# Nanobody variants against the YoeB endoribonuclease

A tyrosine in a loop, with a leucine close by on either side, is the landmark of this site on the bacterial endoribonuclease YoeB. The site also takes in largely hydrophobic strand residues and the C-terminal tail.

Target sequence: MNLAFTPTGWDDLNYWADRDRATYKKVRVLLKEVVRTPFEGTGKPEPLKYQLGNVWSRRITQEHRLVYAVEDEQIVVLAARFHYGE

Starting nanobody: QVQLVESGGGVVQPGRSLRLSCAASGFTVRSFNMGWYRQAPGKQRELVATILALTGYTNYADSVKGRFTISRDNSKNTMYLQMNSLKPEDTAVYYCAKYAGWGGEPIDYWGQGTQVTVSS

The two are predicted to dock like this:
Amino acid sequence: MNLAFTPTGWDDLNYWADRDRATYKKVRVLLKEVVRTPFEGTGKPEPLKYQLGNVWSRRITQEHRLVYAVEDEQIVVLAARFHYGE
Amino acid sequence: QVQLVESGGGVVQPGRSLRLSCAASGFTVRSFNMGWYRQAPGKQRELVATILALTGYTNYADSVKGRFTISRDNSKNTMYLQMNSLKPEDTAVYYCAKYAGWGGEPIDYWGQGTQVTVSS
């Protein structure tokens, strides 16, 4: 299963790589799990409520979540940090 | 104060198109998940389309896939629903909805609704 990033998802990953190595490593571990077992694993995987499609989240930290869409042939990383109104 | 104001509804013949608008105030549309719901007479309100905060990732109910397109214009702080190839079963009051956040939070504000009627 391929791993794809939206621009926001890619920027979020690099945000952690540049600023917080522990969180970056945690995101990488979660991404490996998501590719293998999209609906199970660490971080309390749960579907986004009140939503269409196959969009899920996992907790990275208390305030940050990994948000991804599960498509037939790929995982699309939508976001990997909490965003206040930008 | 958060407000959502729908417009663009009307009466049209089957096969025609309408574009609904949801003008938002009191928040930035890009910062929150948003959606369109509809409610036909005697039925429960159902989710039609969603657009996620920031990324603009979209999803649709099976009944409207390929015919409806949700979008937003961040410079006008407005969300849209383009409805093509309208069918009588699309007849409903259409509501825009604001979610409380960008994660899995519930809806916290609704618009007043706009009537769409598809009849020959």
């Amino acid at each position: 299963m391929n791993l794809a990033f939206t621009p926001t998802g890619w920027d979020d990953l690099n945000y952690w790589a540049d600023r917080d190595r522990a969180t970056y490593k945690k995101v990488r571990v979660l991404l490996k799990e998501v590719v293998r077992t999209p609906f199970e694993g660490t971080g309390k995987p749960e579907p986004l409520k009140y939503q269409l499609g196959n969009v899920w989240s996992r907790r990275i930290t208390q305030e940050h979540r990994l948000v991804y869409a599960v498509e037939d042939e790929q995982i699309v990383v939508l976001a990997a940090r909490f965003h206040y109104g930008e | 104060q958060v407000q959502l104001v729908e417009s663009g509804g009307g009466v049209v013949q089957p096969g025609r198109s309408l574009r609904l608008s949801c003008a938002a105030s009191g928040f930035t549309v890009r910062s929150f998940n948003m959606g369109w719901y509809r409610q036909a007479p005697g039925k429960q309100r159902e989710l039609v389309a969603t657009i996620l905060a920031l990324t603009g990732y979209t999803n649709y109910a099976d009944s409207v896939k390929g015919r409806f397109t949700i979008s937003r214009d961040n410079s006008k702080n407005t969300m849209y629903l383009q409805m093509n190839s309208l069918k009588p079963e699309d007849t409903a009051v259409y509501y825009c909805a604001k979610y409380a956040g960008w994660g899995g939070e519930p809806i916290d504000y609704w618009g007043q609704g706009t009537q769409v009627t598809v009849s020959s």

All structures and outcomes described here come from computation, and none from measurement. Numbering is sequential along each chain and follows no antibody scheme. Each trial edits the current lead, meaning the best design so far, and is compared with it.

## Around CDR1, CDR2 and CDR3

Trial 1 makes Y57L in CDR2. The starting design cannot be placed reliably on the target, so its residues, Y57 included, have no assignable contacts. The edit is predicted to be harmful. The variant's placement is also uncertain, and contacts cannot explain the result.

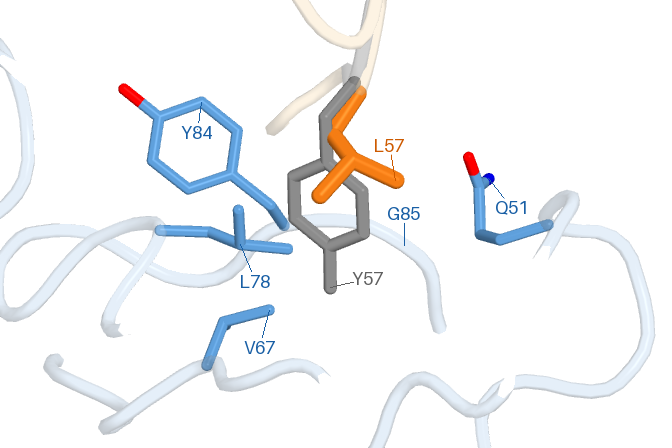
Y57L, with the old binder laid onto the new pose, showing the old side chain in gray, the new one in orange and target Q51, V67, L78, Y84 and G85 in blue. Throughout, dashed lines are the polar contacts of just the one model drawn; the text counts only contacts that most of the models share.

Trial 2 combines L52W/Y99H, in CDR2 and CDR3, where neither old residue has known partners. The pair comes out behind in the prediction. No dependable pose emerges, and either edit could be responsible.

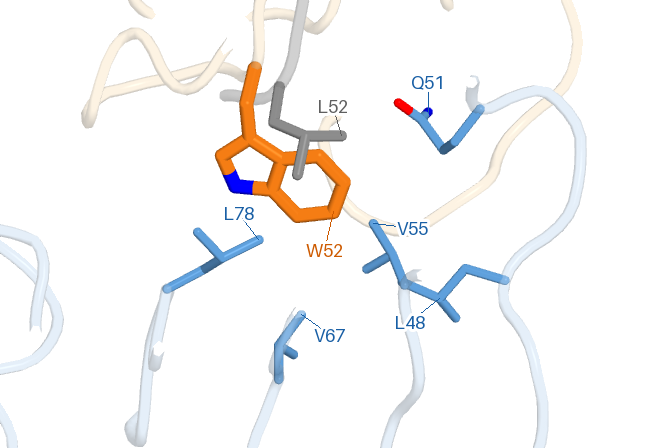
L52W with target L48, Q51, V55, V67 and L78.

Trial 3, R30S/G104W, removes a positive charge from CDR1 and puts a bulky ring in place of a CDR3 glycine. The prediction marks the combination as harmful. The binding mode remains unresolved, as does the cause.

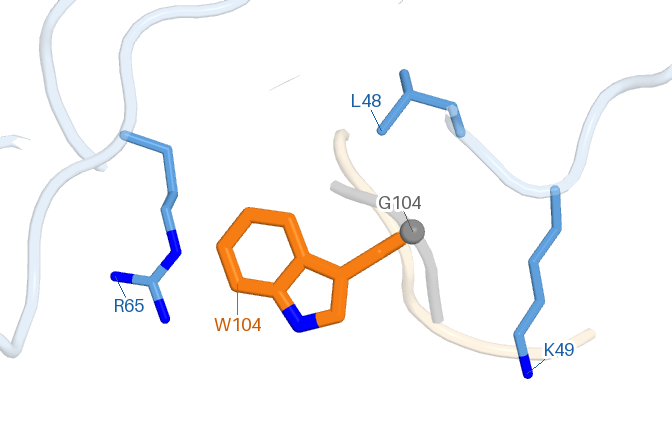
G104W with target L48, K49 and R65.

Trial 4 shortens an acidic CDR3 side chain with E105D. This is predicted to be harmless but brings no gain, and it is not kept. There are no contacts to interpret, although a neutral result is reasonable for an edit that preserves the charge.

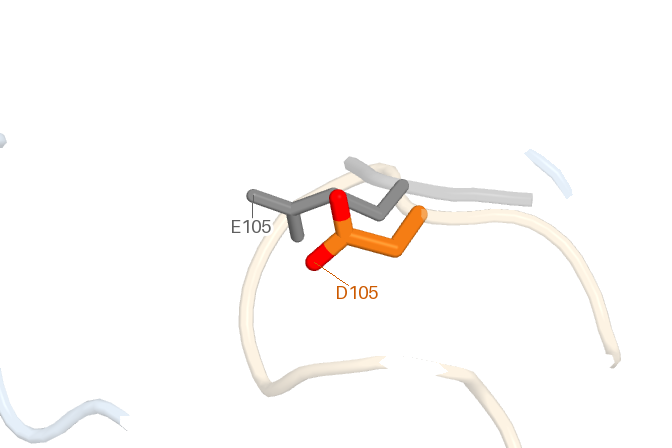
E105D, with no target residue near enough to be drawn.

Trial 5 adds a methyl group to the same loop with G104A. The variant comes out about level with the start, which remains the current lead. Alanine seems to be tolerated, but the nanobody still has no settled position.

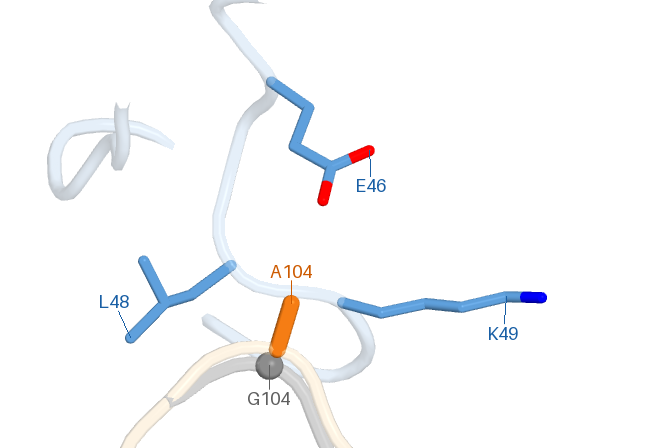
G104A with target E46, L48 and K49.

## CDR2 and the target's strands

Trial 6 exchanges two CDR2 leucines, neither with assignable contacts, through L52F/L54I. The variant comes out ahead in the prediction and becomes the current lead. It has a well-defined pose, in which binder F52 rests against target L48, Q51, V55 and L78, and binder I54 lies against target E86. A flat phenyl ring plausibly covers this mostly hydrophobic patch better than leucine does, but the two edits share the credit.

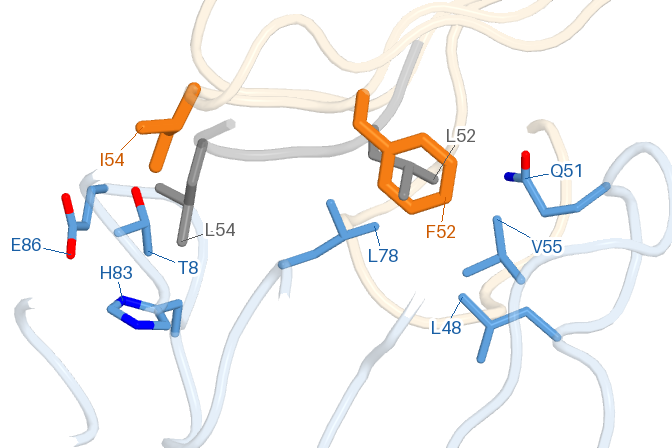
L52F/L54I with target T8, L48, Q51, V55, L78, H83 and E86.

Trial 7 makes F52S/G104W. In the current lead, F52 occupies the patch just described, while G104 only grazes target L48, K49 and Y50. The pair is predicted to be very harmful, and the defined pose is lost. Serine probably leaves the patch uncovered, while tryptophan may crowd the target loop or restrict CDR3. Both variants carrying G104W fall behind, though neither tests it alone.

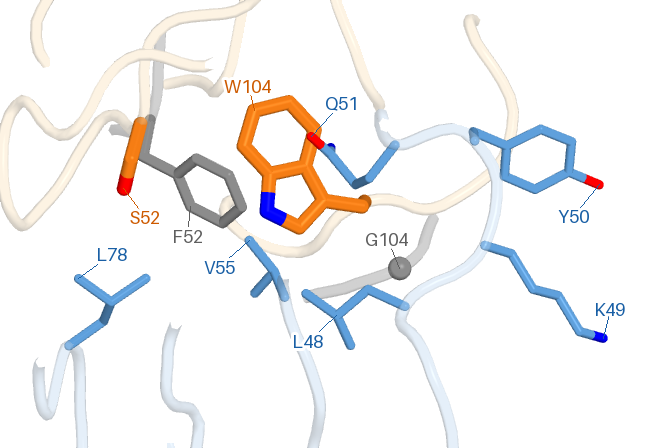
F52S/G104W laid onto the earlier design's pose, with target L48, K49, Y50, Q51, V55 and L78.

Trial 8 applies Y57L to the current lead, where Y57 lies across target A69, V76 and L78 and forms a hydrogen bond with target E71. The variant falls far behind in the prediction and can no longer be placed reliably. Leucine is hydrophobic but lacks both the broad ring and the hydroxyl, which suggests that this position needs one or both. The setback from the same edit in trial 1 agrees with that reading.

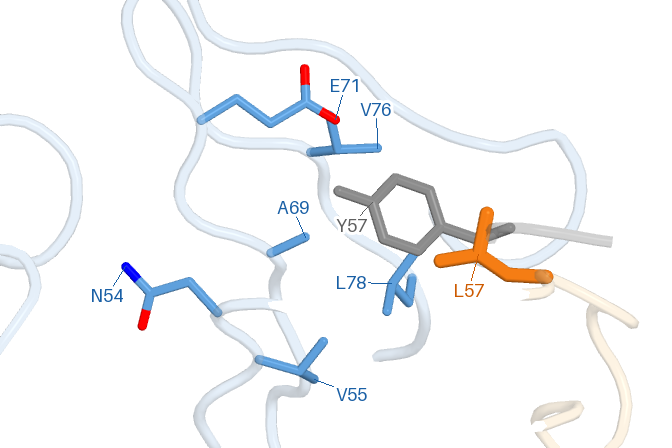
Y57L with target N54, V55, A69, E71, V76 and L78.

Trial 9, T55A, trims a CDR2 threonine that touches target T6 and T8. The edit is predicted to be helpful and is carried forward. Binder A55 now meets target L78. A small, unbranched side chain may let this part of CDR2 settle closer to the hydrophobic strand surface.

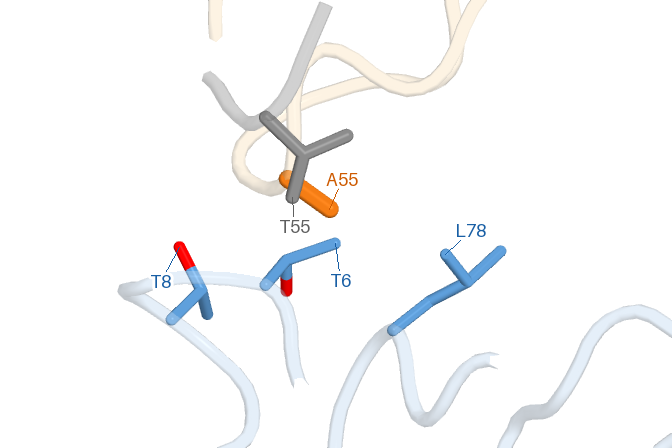
T55A with target T6, T8 and L78.

## CDR3 and the loop around target Y50

Trial 10 makes Y99F/G103L. Binder Y99 sits against target Y50 and hydrogen-bonds to its backbone, while binder G103 makes only glancing contact with target L48. The pair comes out ahead in the prediction, and both edits enter the current lead. F99 keeps the contact with target Y50 without the hydrogen bond, L103 packs against target L48, and binder Y57 gains contact with target V55. Burying one leucine against another is a plausible source of the gain, although this trial alone cannot separate the edits.

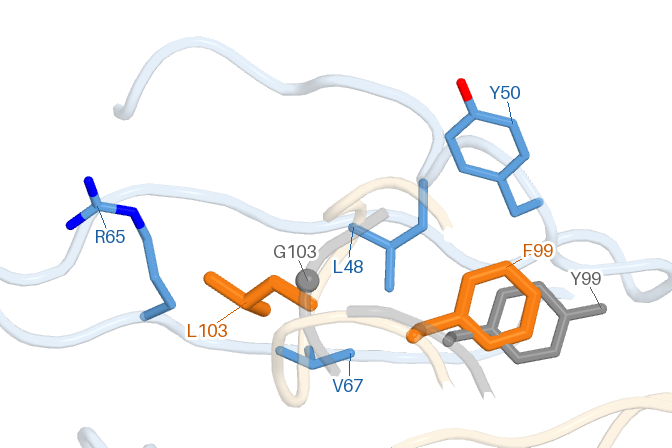
Y99F/G103L with target L48, Y50, R65 and V67.

Trial 11, F99Y, returns the hydroxyl to the ring that touches target Y50. The prediction is essentially unchanged, so the current lead keeps F99. Tyrosine retains the packing and restores the backbone hydrogen bond, whose value may be offset by the cost of taking the hydroxyl out of water. Since either ring serves, G103L appears to account for the gain in trial 10.

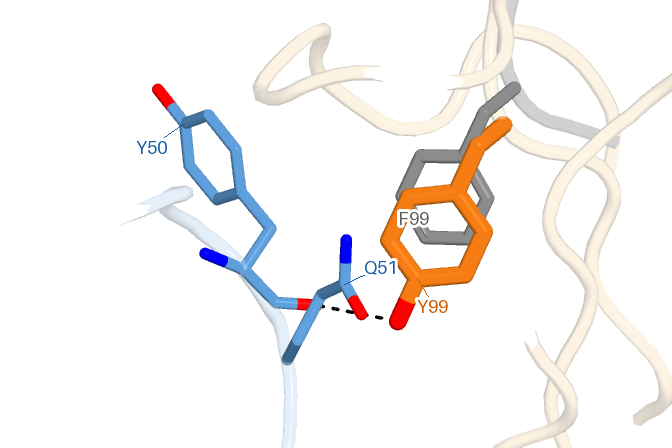
F99Y with target Y50 and Q51.

Trial 12 makes P106S, replacing a CDR3 proline that also leans on target Y50. This edit is predicted to be helpful and joins the current lead. S106 itself hardly reaches Y50, and the new interactions appear elsewhere. Hydrogen bonds form from binder T50 to target Q51, from binder Y57 to target N54, and from binder N59 to the backbone of target Q51. Meanwhile binder T50, I54 and N59 lose their packing against target L52, T8 and G53, respectively. Removing the rigid proline may allow a small shift that aligns the polar groups around CDR2.

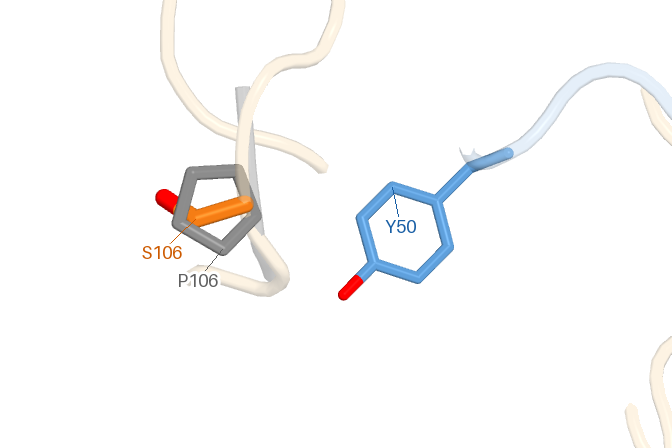
P106S with target Y50.

## The target's C-terminal tail

Trial 13 makes S31E/S106M. In CDR1, S31 touches target G85 and hydrogen-bonds to the backbone of target E86, while S106 in CDR3 just brushes target Y50. The variant comes out far behind in the prediction. E31 lies against target E86 without the hydrogen bond, and M106 gains no real contact with Y50. Binder L47, F52 and Y57 also lose contact with target Y50, V67 and V55, respectively. Repulsion between the two glutamates is a likely contributor, but an effect of methionine on CDR3 cannot be excluded.

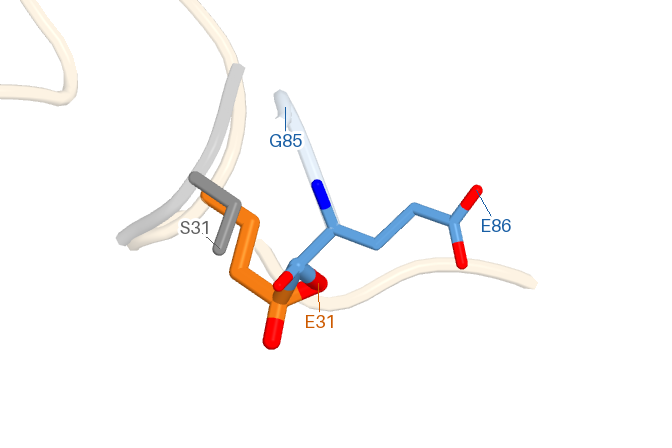
S31E with target G85 and E86.

Trial 14 makes W102P in CDR3. The tryptophan sits among target R65, V67, A79, R81, F82 and H83, with a hydrogen bond to the H83 backbone. The edit is predicted to be harmful and is dropped. P102 reaches only target F82. Binder N59 loses its hydrogen bonds to target Q51 and N54, and binder Y57 loses its bond to N54. In exchange, binder T50 packs against target L52 and bonds to its backbone, and binder I54 touches target T8. These gains apparently cannot replace an indole, which supplies both a broad surface and a hydrogen-bond donor.

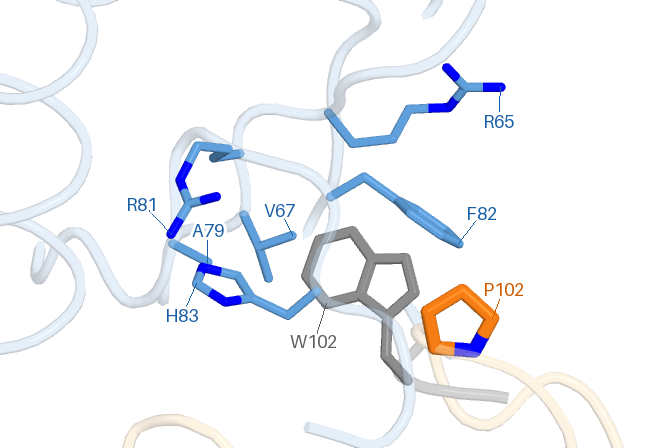
W102P with target R65, V67, A79, R81, F82 and H83.

## The surface around target L78

Trial 15 enlarges two CDR2 residues with F52Y/A55V. At this point F52 contacts target L48, Q51, V67 and L78, and A55 contacts target T6 and L78. The prediction rates the pair as very harmful. Y52 keeps the hydrophobic partners but loses target Q51, while binder V55 adds target T8. Binder I54 loses its backbone hydrogen bond to T8, and binder F32 and L47 come away from target G85 and Y50. New packing of binder I54 on target E86 and binder N59 on target G53 does not compensate. The hydroxyl may fit poorly in a nonpolar patch, or valine, branched like the earlier threonine, may push CDR2 out of position.

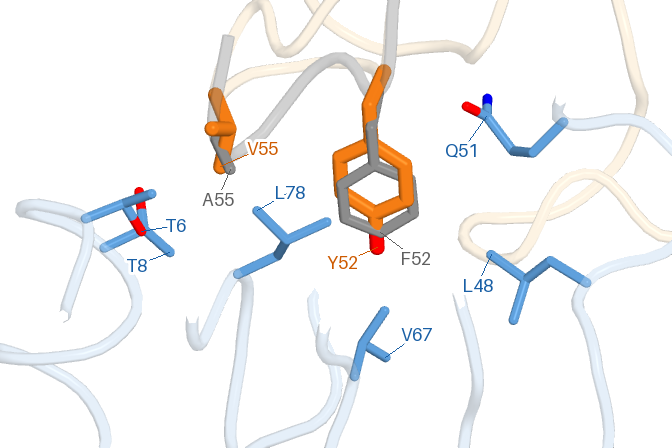
F52Y/A55V with target T6, T8, L48, Q51, V67 and L78.

Trial 16 makes F32V/Y57D. Binder F32 rests on target G85, while binder Y57 covers target V55, A69, E71 and L78 and hydrogen-bonds to N54 and E71. The variant lands far behind in the prediction, with no trustworthy pose. Aspartate would remove the ring and bring a negative charge near target E71. That explanation fits the results for Y57L, though F32V may contribute too.

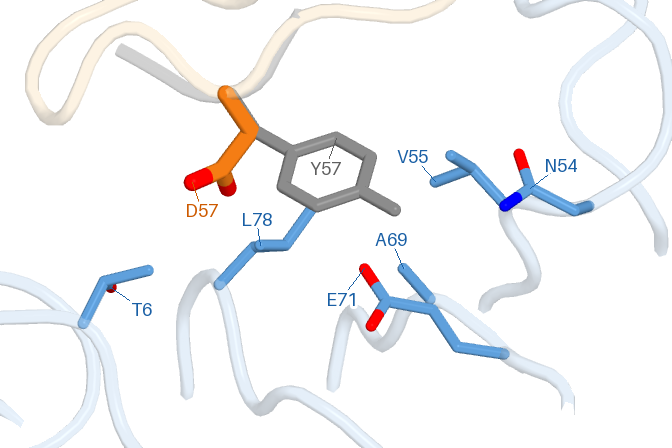
Y57D laid onto the earlier design's pose, with target T6, N54, V55, A69, E71 and L78.

## The whole interface

The best design in the series is the one from trial 12, which carries L52F/L54I/T55A/Y99F/G103L/P106S. It comes out far ahead of the start in the prediction, and its interface is modelled with confidence.

Final nanobody: QVQLVESGGGVVQPGRSLRLSCAASGFTVRSFNMGWYRQAPGKQRELVATIFAIAGYTNYADSVKGRFTISRDNSKNTMYLQMNSLKPEDTAVYYCAKFAGWLGESIDYWGQGTQVTVSS

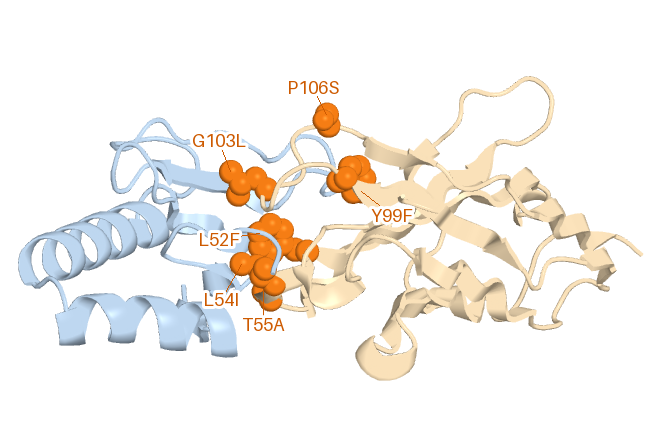
The whole final complex, with the target in pale blue, the binder in pale orange and the side chains that differ from the start as orange spheres.

The predictions favor a binder that lays aromatic rings across the target's strands and neighboring loops. Single edits support tyrosine at binder position 57, which combines hydrophobic packing with bonds to target N54 and E71, and tryptophan at 102, where the strands meet the tail. Phenylalanine at 52 suits the patch around target L48 and L78, although that evidence comes only from paired edits. Target Y50 accepts either phenylalanine or tyrosine at binder position 99, and target L48 favors leucine over glycine at 103.

Around these anchors, the predictions favor small side chains: alanine at 55, serine at 106 and, less certainly, serine at 31. They argue against removing the ring at 57 or 102. On the weaker evidence of paired edits, they also argue against serine, tyrosine or tryptophan at 52, valine at 55, tryptophan at 104, and an acidic residue at 31 facing target E86.